A nanobody against a DUF6455 protein from Oricola

The starting design is a nanobody modelled against a largely helical face of a DUF6455 domain-containing protein from Oricola. The structures and outcomes described here all come from computation, and none has been measured.

Target sequence: MGILARIADRMDRQSHLMDAMMDRLEVDREALAMDTCGARLEAAARSCLMCRDSEECGRWLDGKDDTAPTFCPNIQVFELHRK

Starting nanobody: QVQLQESGGGLVQPGGSLRLSCAASGDTFSGFVEGWYRQSPGKQRELVATILFGGMIYHVYSVKGRFTISRENAKNAWYLQMNSLKPEDTGVYYCHALTVDDEDSWGQGTQVTVSS

Co-folded model of the target and the binder:
């Protein structure tokens, strides 16, 4: 497996996690995209790409846990734009 | 080292259409953010549309339904189809990429002018 294939696999995994987190938290994605002329959306994507808590994120998404996902580096920006 | 080249800008009447193209060159381009921004005179550069992680598409609501961002999977190229253009869409449009290696690249800009 080459380095480009590993990068593609990580992008796919982190994309699904970010997408699922925003759905579960009911994030207003258009409001997030407009915040700071797009800079917050890009920063959120960058943080999720580099996230070291992907297993915990997956477990939280698989469960029906009522607790806040405090492991997530994007929790504050997602909560700011929650519907 | 990644270089981006825009094409497709120009002068168009209100209600018209343009298609912007961005081509990325470099030995190993691995973009995870690919997008279009615009800057009108006297305003900050603003996001128009972006593709995250090679597939998550966002458009700002002022262009939603009129503009469509897309990507060619076999090429390192992405596009902005702009329909139903309005005078407020006038500005310099920049393509943008952020690679997985944290390399931030911008095109030189292409002028879009919507005027009677």
């Amino acid at each position: 497996m080459g380095i480009l294939a590993r990068i593609a696999d990580r992008m796919d995994r982190q994309s699904h996690l970010m997408d699922a987190m925003m759905d579960r938290l009911e994030v207003d994605r258009e409001a997030l995209a407009m915040d700071t002329c797009g800079a917050r959306l890009e920063a959120a994507a960058r943080s999720c790409l580099m996230c070291r808590d992907s297993e915990e994120c997956g477990r939280w998404l698989d469960g029906k846990d009522d607790t806040a996902p405090t492991f997530c580096p994007n929790i504050q920006v997602f909560e700011l734009h929650r519907k | 080292q990644v270089q981006l080249q825009e094409s497709g800008g120009g002068l168009v009447q209100p209600g018209g259409s343009l298609r912007l193209s961005c081509a990325a060159s470099g030995d190993t381009f691995s973009g995870f953010v690919e997008g279009w921004y615009r800057q009108s005179p006297g305003k900050q550069r603003e996001l128009v549309a972006t593709i995250l992680f090679g597939g998550m598409i966002y458009h700002v609501y002022s262009v939603k339904g009129r503009f469509t961002i897309s990507r060619e999977n076999a090429k390192n190229a992405w596009y902005l189809q702009m329909n139903s253009l309005k005078p407020e869409d006038t500005g310099v449009y920049y393509c943008h990429a952020l690679t997985v290696d944290d390399e931030d690249s911008w095109g030189q800009g292409t002028q879009v002018t919507v005027s009677s």

Residues are numbered sequentially along each chain, without an antibody numbering scheme. The binder's F32 (CDR1), L52 and F53 (CDR2), and V100 (CDR3) cover a hydrophobic patch formed by the target's I7, M11, M18, L41, A45 and L49. Nearby, binder Y58 hydrogen bonds to target R29, and binder D102 forms a salt bridge with target R46. The framework also takes part: Y37 hydrogen bonds to target E42, L47 makes a backbone hydrogen bond with target C37, and K64 pairs with target E30. Each mutant alters the binder and is compared with the baseline, the best design up to that point.

F29W leaves predicted affinity essentially unchanged. This CDR1 phenylalanine has no steady contact with the target, and the larger tryptophan only grazes target L4. The position appears too peripheral for extra aromatic surface to matter, and F29 stays.

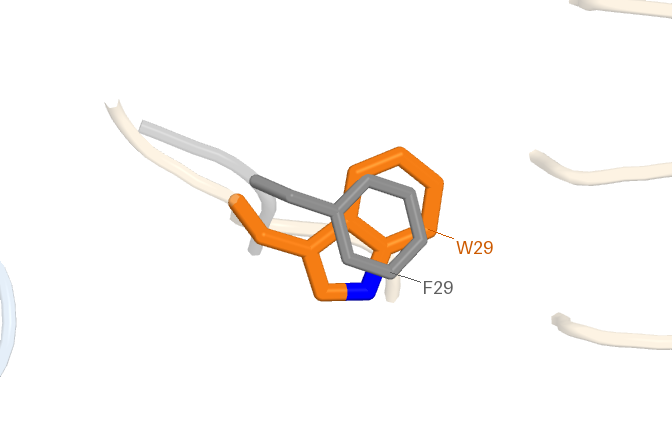
F29W, with no target residue near enough to draw; close-ups show the old side chain in gray, the new one in orange and any target residues in blue. In every panel, a dashed line is a polar contact in that particular model; the description keeps to bonds found in a majority of the models.

F32Y/F53I is predicted to be harmful, and the mutant cannot be placed confidently on the target. In the baseline, F32 rests on target A45, R46 and L49, while F53 spans target M11, S15, M18, A45 and L49. An added hydroxyl or a lost ring could each disturb this mostly nonpolar contact, and the pair does not separate the two effects.

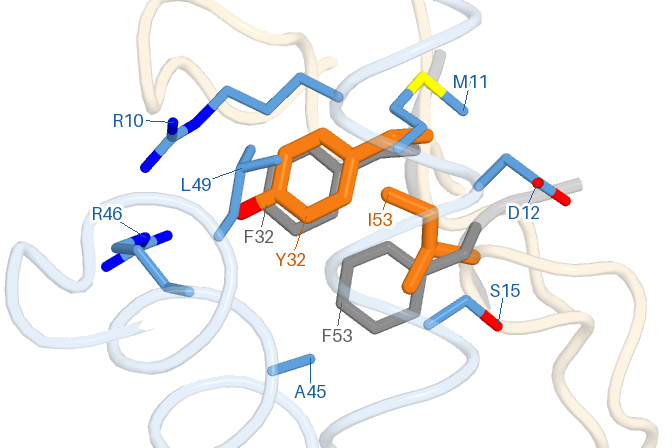
F32Y/F53I laid onto the baseline pose, near target M11, A45, R46 and L49.

S30D/Y58R underperforms in silico, also without a reliable pose. S30 in CDR1 only brushes target L4 and I7, whereas Y58 in CDR2 lies against target R29 and L41. Arginine at 58 would bring a positive charge up to target R29, a plausible penalty, although the aspartate may contribute too.

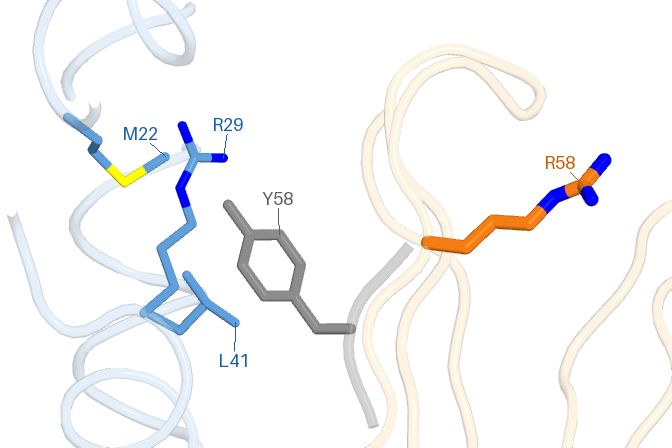
Y58R laid onto the baseline pose, with target M22, R29 and L41.

With T50V, predicted affinity increases, and the mutant becomes the baseline. Both side chains at this CDR2 position make only marginal contact with target L41, so the contacts do not explain the gain. Valine keeps the shape of threonine while exchanging a hydroxyl for a methyl, which may suit the nonpolar surroundings.

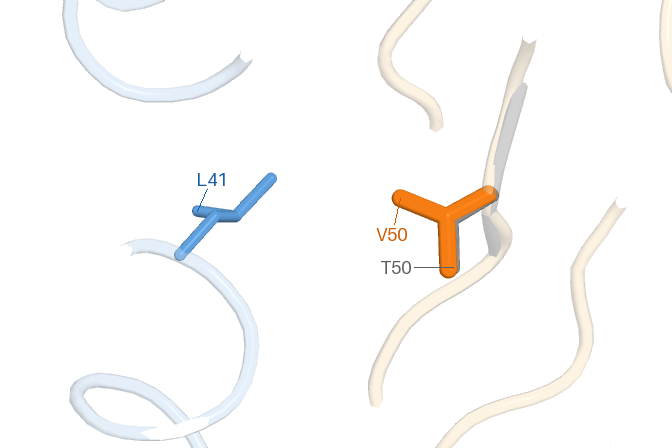
T50V beside target L41.

G31I/V33S, in CDR1, is a poorer predicted binder. Isoleucine at 31 touches target M11 as lightly as glycine does, and serine at 33 trades valine's packing against target E42 for a hydrogen bond. Elsewhere, binder F29 and D102 gain packing on target L4 and R46 respectively, but V100 loses target I7 and M11. The new hydrogen bond may not repay that lost hydrophobic contact, though neither mutation can be singled out.

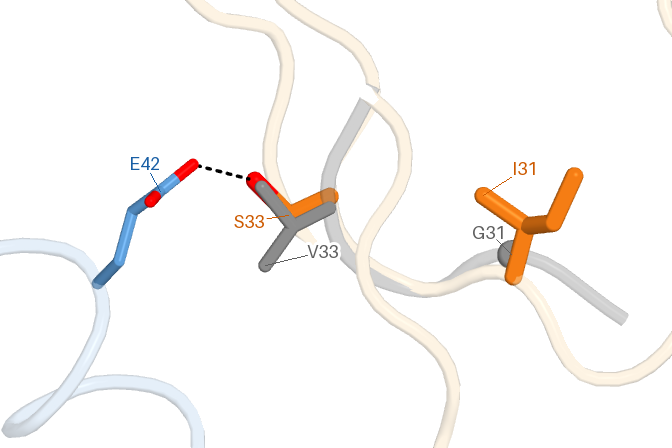
G31I/V33S, with target E42.

For V33A/Y58D, predicted affinity decreases sharply and no dependable pose emerges. Alanine shortens the side chain that meets target E42, and aspartate removes the ring lying on target R29 and L41. Either loss could matter.

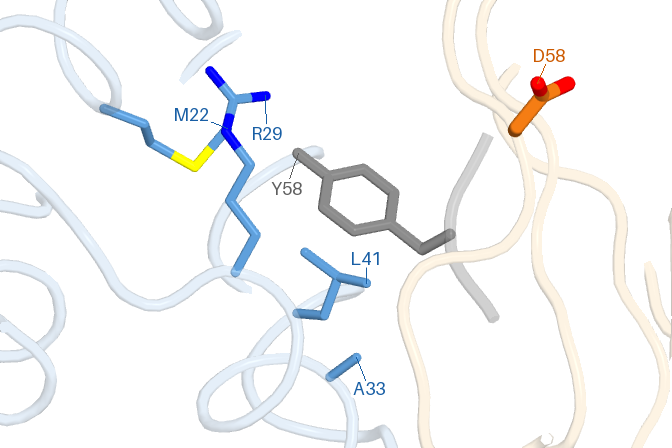
Y58D laid onto the baseline pose, among target M22, R29, A33 and L41.

F53I on its own is predicted to be very harmful, leaving the binding mode uncertain. The phenylalanine reaches from target M11 and M18 to A45 and L49. Isoleucine is also hydrophobic, but it is shorter and branches near the backbone, so it probably cannot cover the same span.

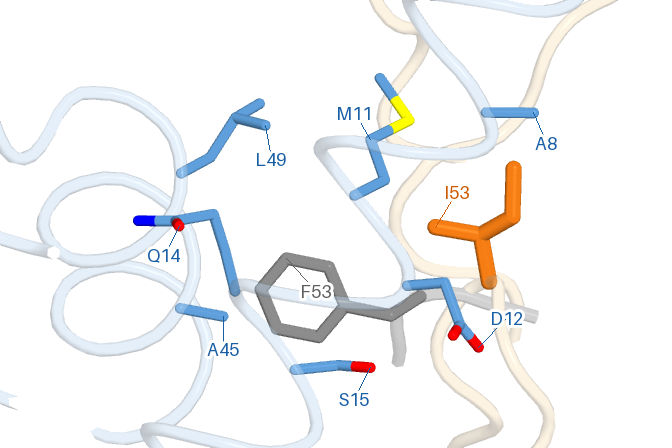
F53I, with target residues including M11, S15, A45 and L49.

S30G is a much poorer predicted binder, with no trustworthy pose. The serine makes only a glancing contact with target L4, which cannot account for so large a loss. Glycine may instead loosen CDR1, the loop that presents F32.

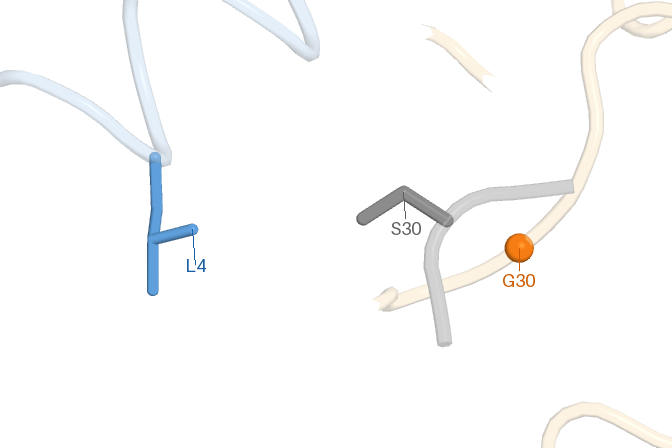
S30G near target L4.

L52P underperforms badly in silico and yields no convincing complex. The leucine sits on target L41 and A45. Proline has less reach and restricts the backbone, so it could both spoil this fit and displace the neighbouring F53.

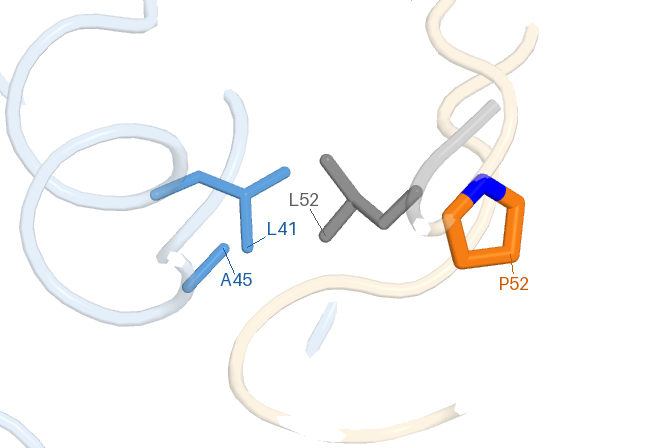
L52P laid onto the baseline pose, with target L41 and A45.

G31F lowers predicted affinity steeply, and its placement is unresolved. The glycine lies just within reach of target M11. Since isoleucine here also belongs to a poorer mutant, the loop may lack room for a bulky group or need a backbone shape that glycine allows.

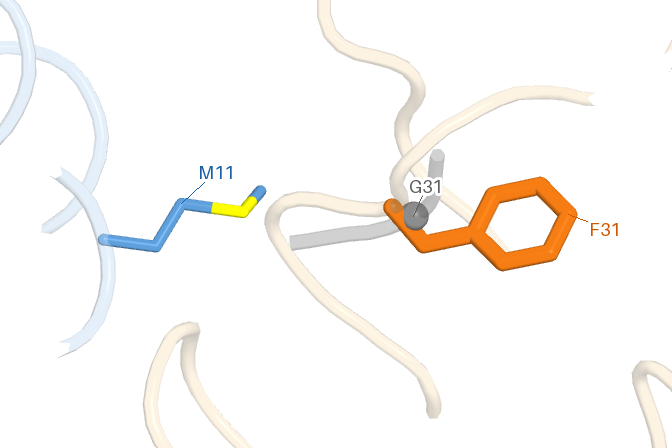
G31F next to target M11.

Y58D alone is predicted to be strongly harmful, again without a settled pose. Aspartate might seem a natural partner for target R29, but the tyrosine packs against that arginine and target L41 as well as hydrogen bonding. A short, charged group probably leaves this surface uncovered. A large loss therefore does not require the V33A that accompanied it earlier.

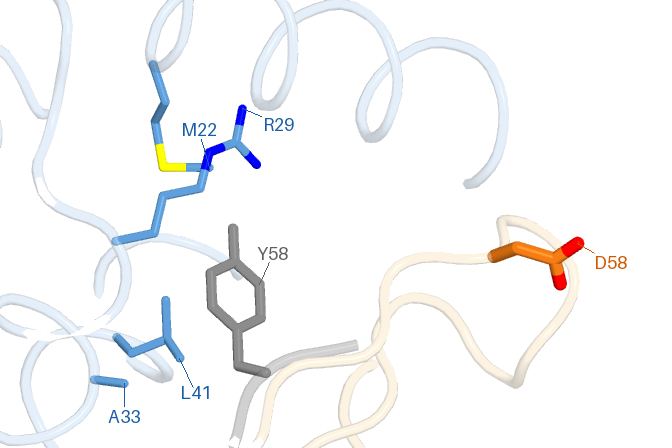
Y58D as a single mutation, laid onto the baseline pose near target M22, R29, A33 and L41.

Y58F outperforms the baseline by a wide margin in silico and is carried forward. The hydrogen bond to target R29 disappears, while the ring keeps its packing on R29 and L41 and adds target M22. Nearby contacts shift too: binder F32 and F53 gain ground on the target helix bearing A8, D12 and S15, while F32, V33 and L52 lose target R46, E42 and L41 respectively. The site appears to favor a nonpolar side chain, with the hydroxyl costing more to bury than its hydrogen bond returns.

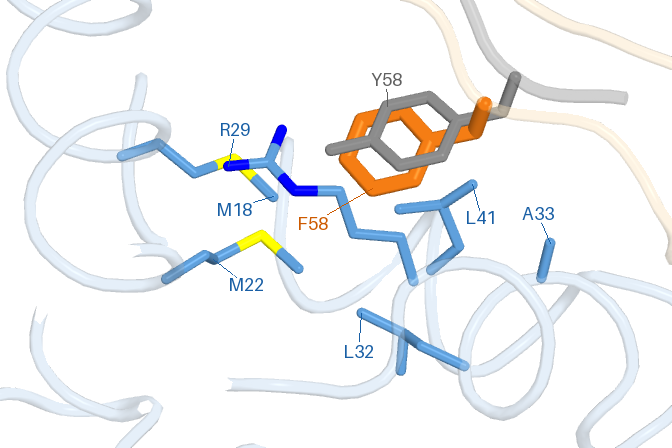
Y58F among target residues including M18, M22, R29 and L41.

L98D is predicted to be helpful and joins the baseline. In CDR3, the leucine simply leans on target R46, whereas aspartate forms a salt bridge with it. The attraction seems to outweigh the like charge of target E42 close by. The neighbouring shifts seen with Y58F also reverse, restoring the contacts of binder F32, V33 and L52 with target R46, E42 and L41.

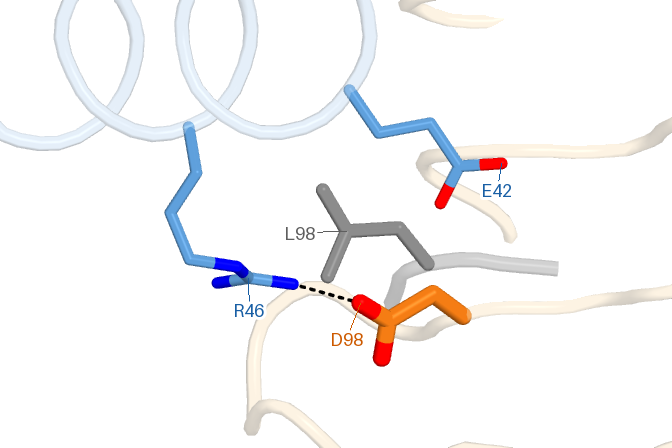
L98D with target E42 and R46.

M56L/V100Y is a better predicted binder, and both mutations are kept. Leucine at 56 in CDR2 retains methionine's contact with target D19 but gives up M18. Tyrosine at 100 preserves valine's packing on target I7, M11 and L49 and its backbone hydrogen bond to R46, and also reaches target R10. Broader coverage by the ring is a reasonable explanation, but neither mutation is tested alone.

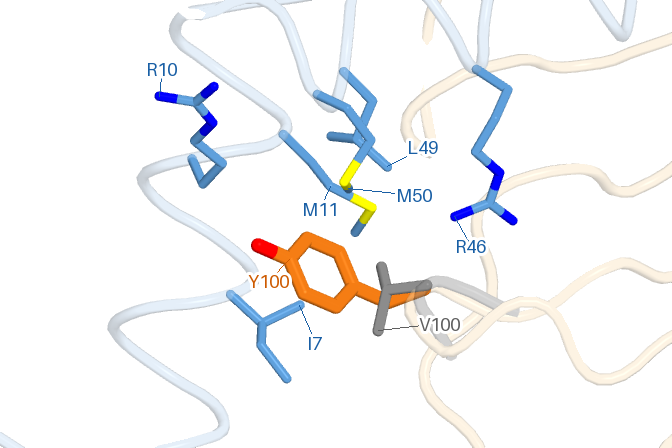
V100Y with target I7, R10, M11, R46, L49 and M50.

F58L is predicted to be harmless but brings no gain, so F58 remains. Leucine still meets target R29 and L41, though it loses M22. This suggests that nonpolar bulk matters more here than aromaticity or the M22 contact.

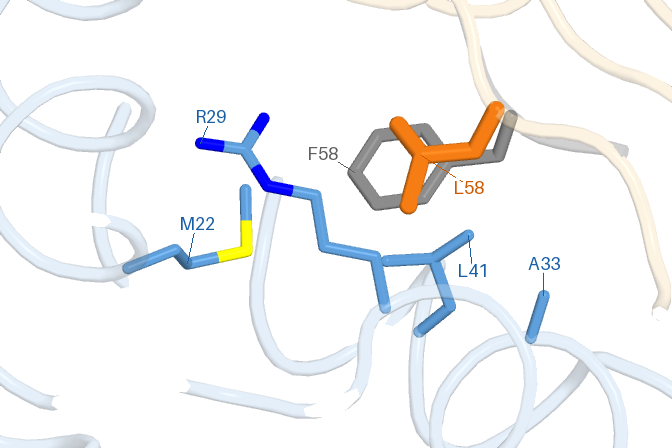
F58L with target M22, R29, A33 and L41.

With V33R/Y100F, predicted affinity falls markedly. Arginine at 33 gains a salt bridge with target E42, but binder Y37 loses its hydrogen bond to that glutamate, and framework Q44 and E46 lose target C37. Phenylalanine at 100 keeps only target I7 among the tyrosine's partners. The long arginine may push the interface out of register, although the missing hydroxyl could also be responsible.

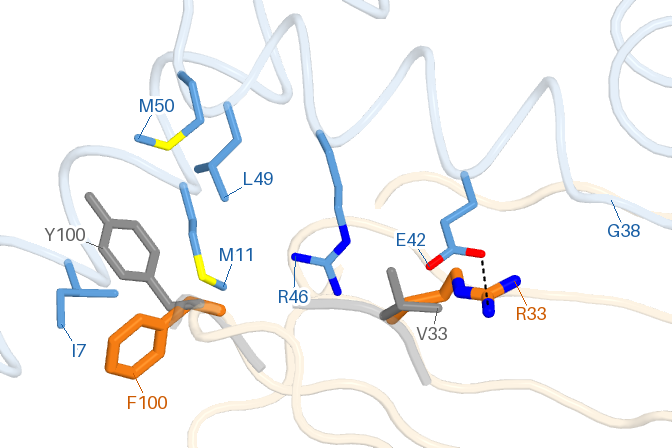
V33R/Y100F, with target residues including I7, M11, E42, R46 and L49.

L52F is predicted to be very harmful. The ring keeps leucine's contacts with target L41 and A45 and adds E42, yet binder F53 loses target A45, and Q44 and E46 come away from target C37. The larger side chain probably acts as a wedge. Taken with the proline result, this points to a site closely fitted to leucine.

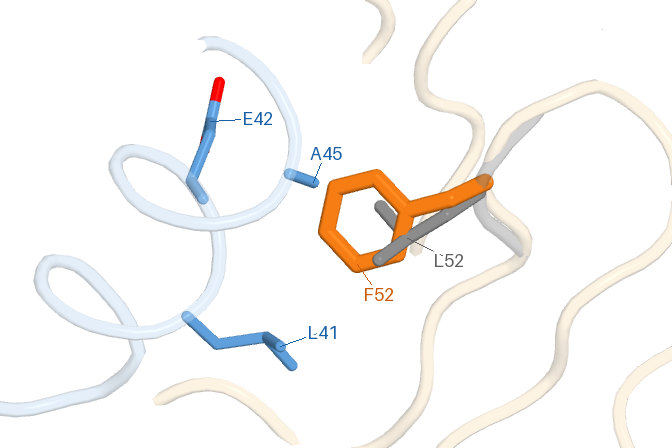
L52F against target L41, E42 and A45.

D98N is a poorer predicted binder. Asparagine removes the like-charge contact with target E42 and hydrogen bonds to both E42 and R46, but it gives up the salt bridge. Binder H96 also loses its hydrogen bond to target E42, and binder L47 its backbone bond to target C37. Since aspartate outperforms both leucine and this similarly shaped amide, its charge is the likely advantage.

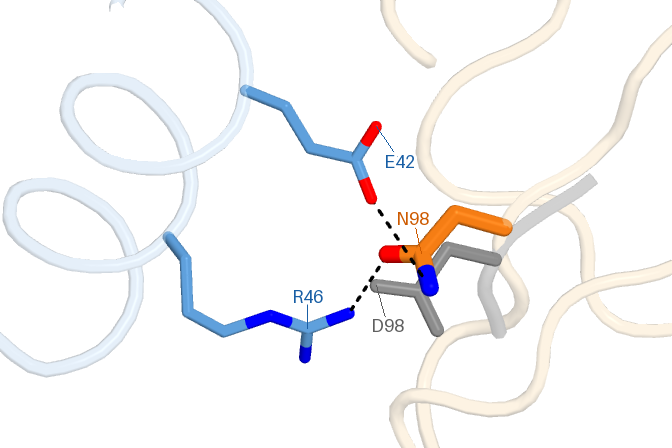
D98N with target E42 and R46.

The best design overall carries T50V/M56L/Y58F/L98D/V100Y. It is a far better predicted binder than the start, and its interface is modelled with confidence.

Final nanobody: QVQLQESGGGLVQPGGSLRLSCAASGDTFSGFVEGWYRQSPGKQRELVAVILFGGLIFHVYSVKGRFTISRENAKNAWYLQMNSLKPEDTGVYYCHADTYDDEDSWGQGTQVTVSS

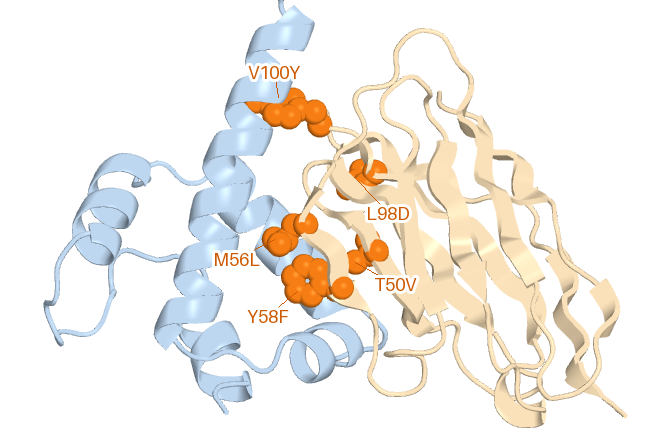
The final complex, with the target in pale blue, the binder in pale orange and the side chains that differ from the start as orange spheres.

For this target, the predictions favor a closely fitted hydrophobic centre. Binder F32 and F53 cover target M11, A45 and L49, with Y100 extending toward target I7 and R10, although its benefit is seen only together with L56. Position 52 is best served by leucine against target L41 and A45, position 50 by valine rather than threonine, and position 58 by phenylalanine or leucine against target R29 and L41. Negative charge is favored at 98, where aspartate joins D102 in pairing with target R46.

The predictions also favor preserving the supporting contacts: binder V33, Y37 and H96 at target E42, and binder Q44, E46 and L47 at target C37. They argue against charge at 58, isoleucine at 53, proline or an aromatic ring at 52, glycine at 30 and bulk at 31. A new hydrogen bond or salt bridge appears to be worth little when the surrounding packing is lost along with it.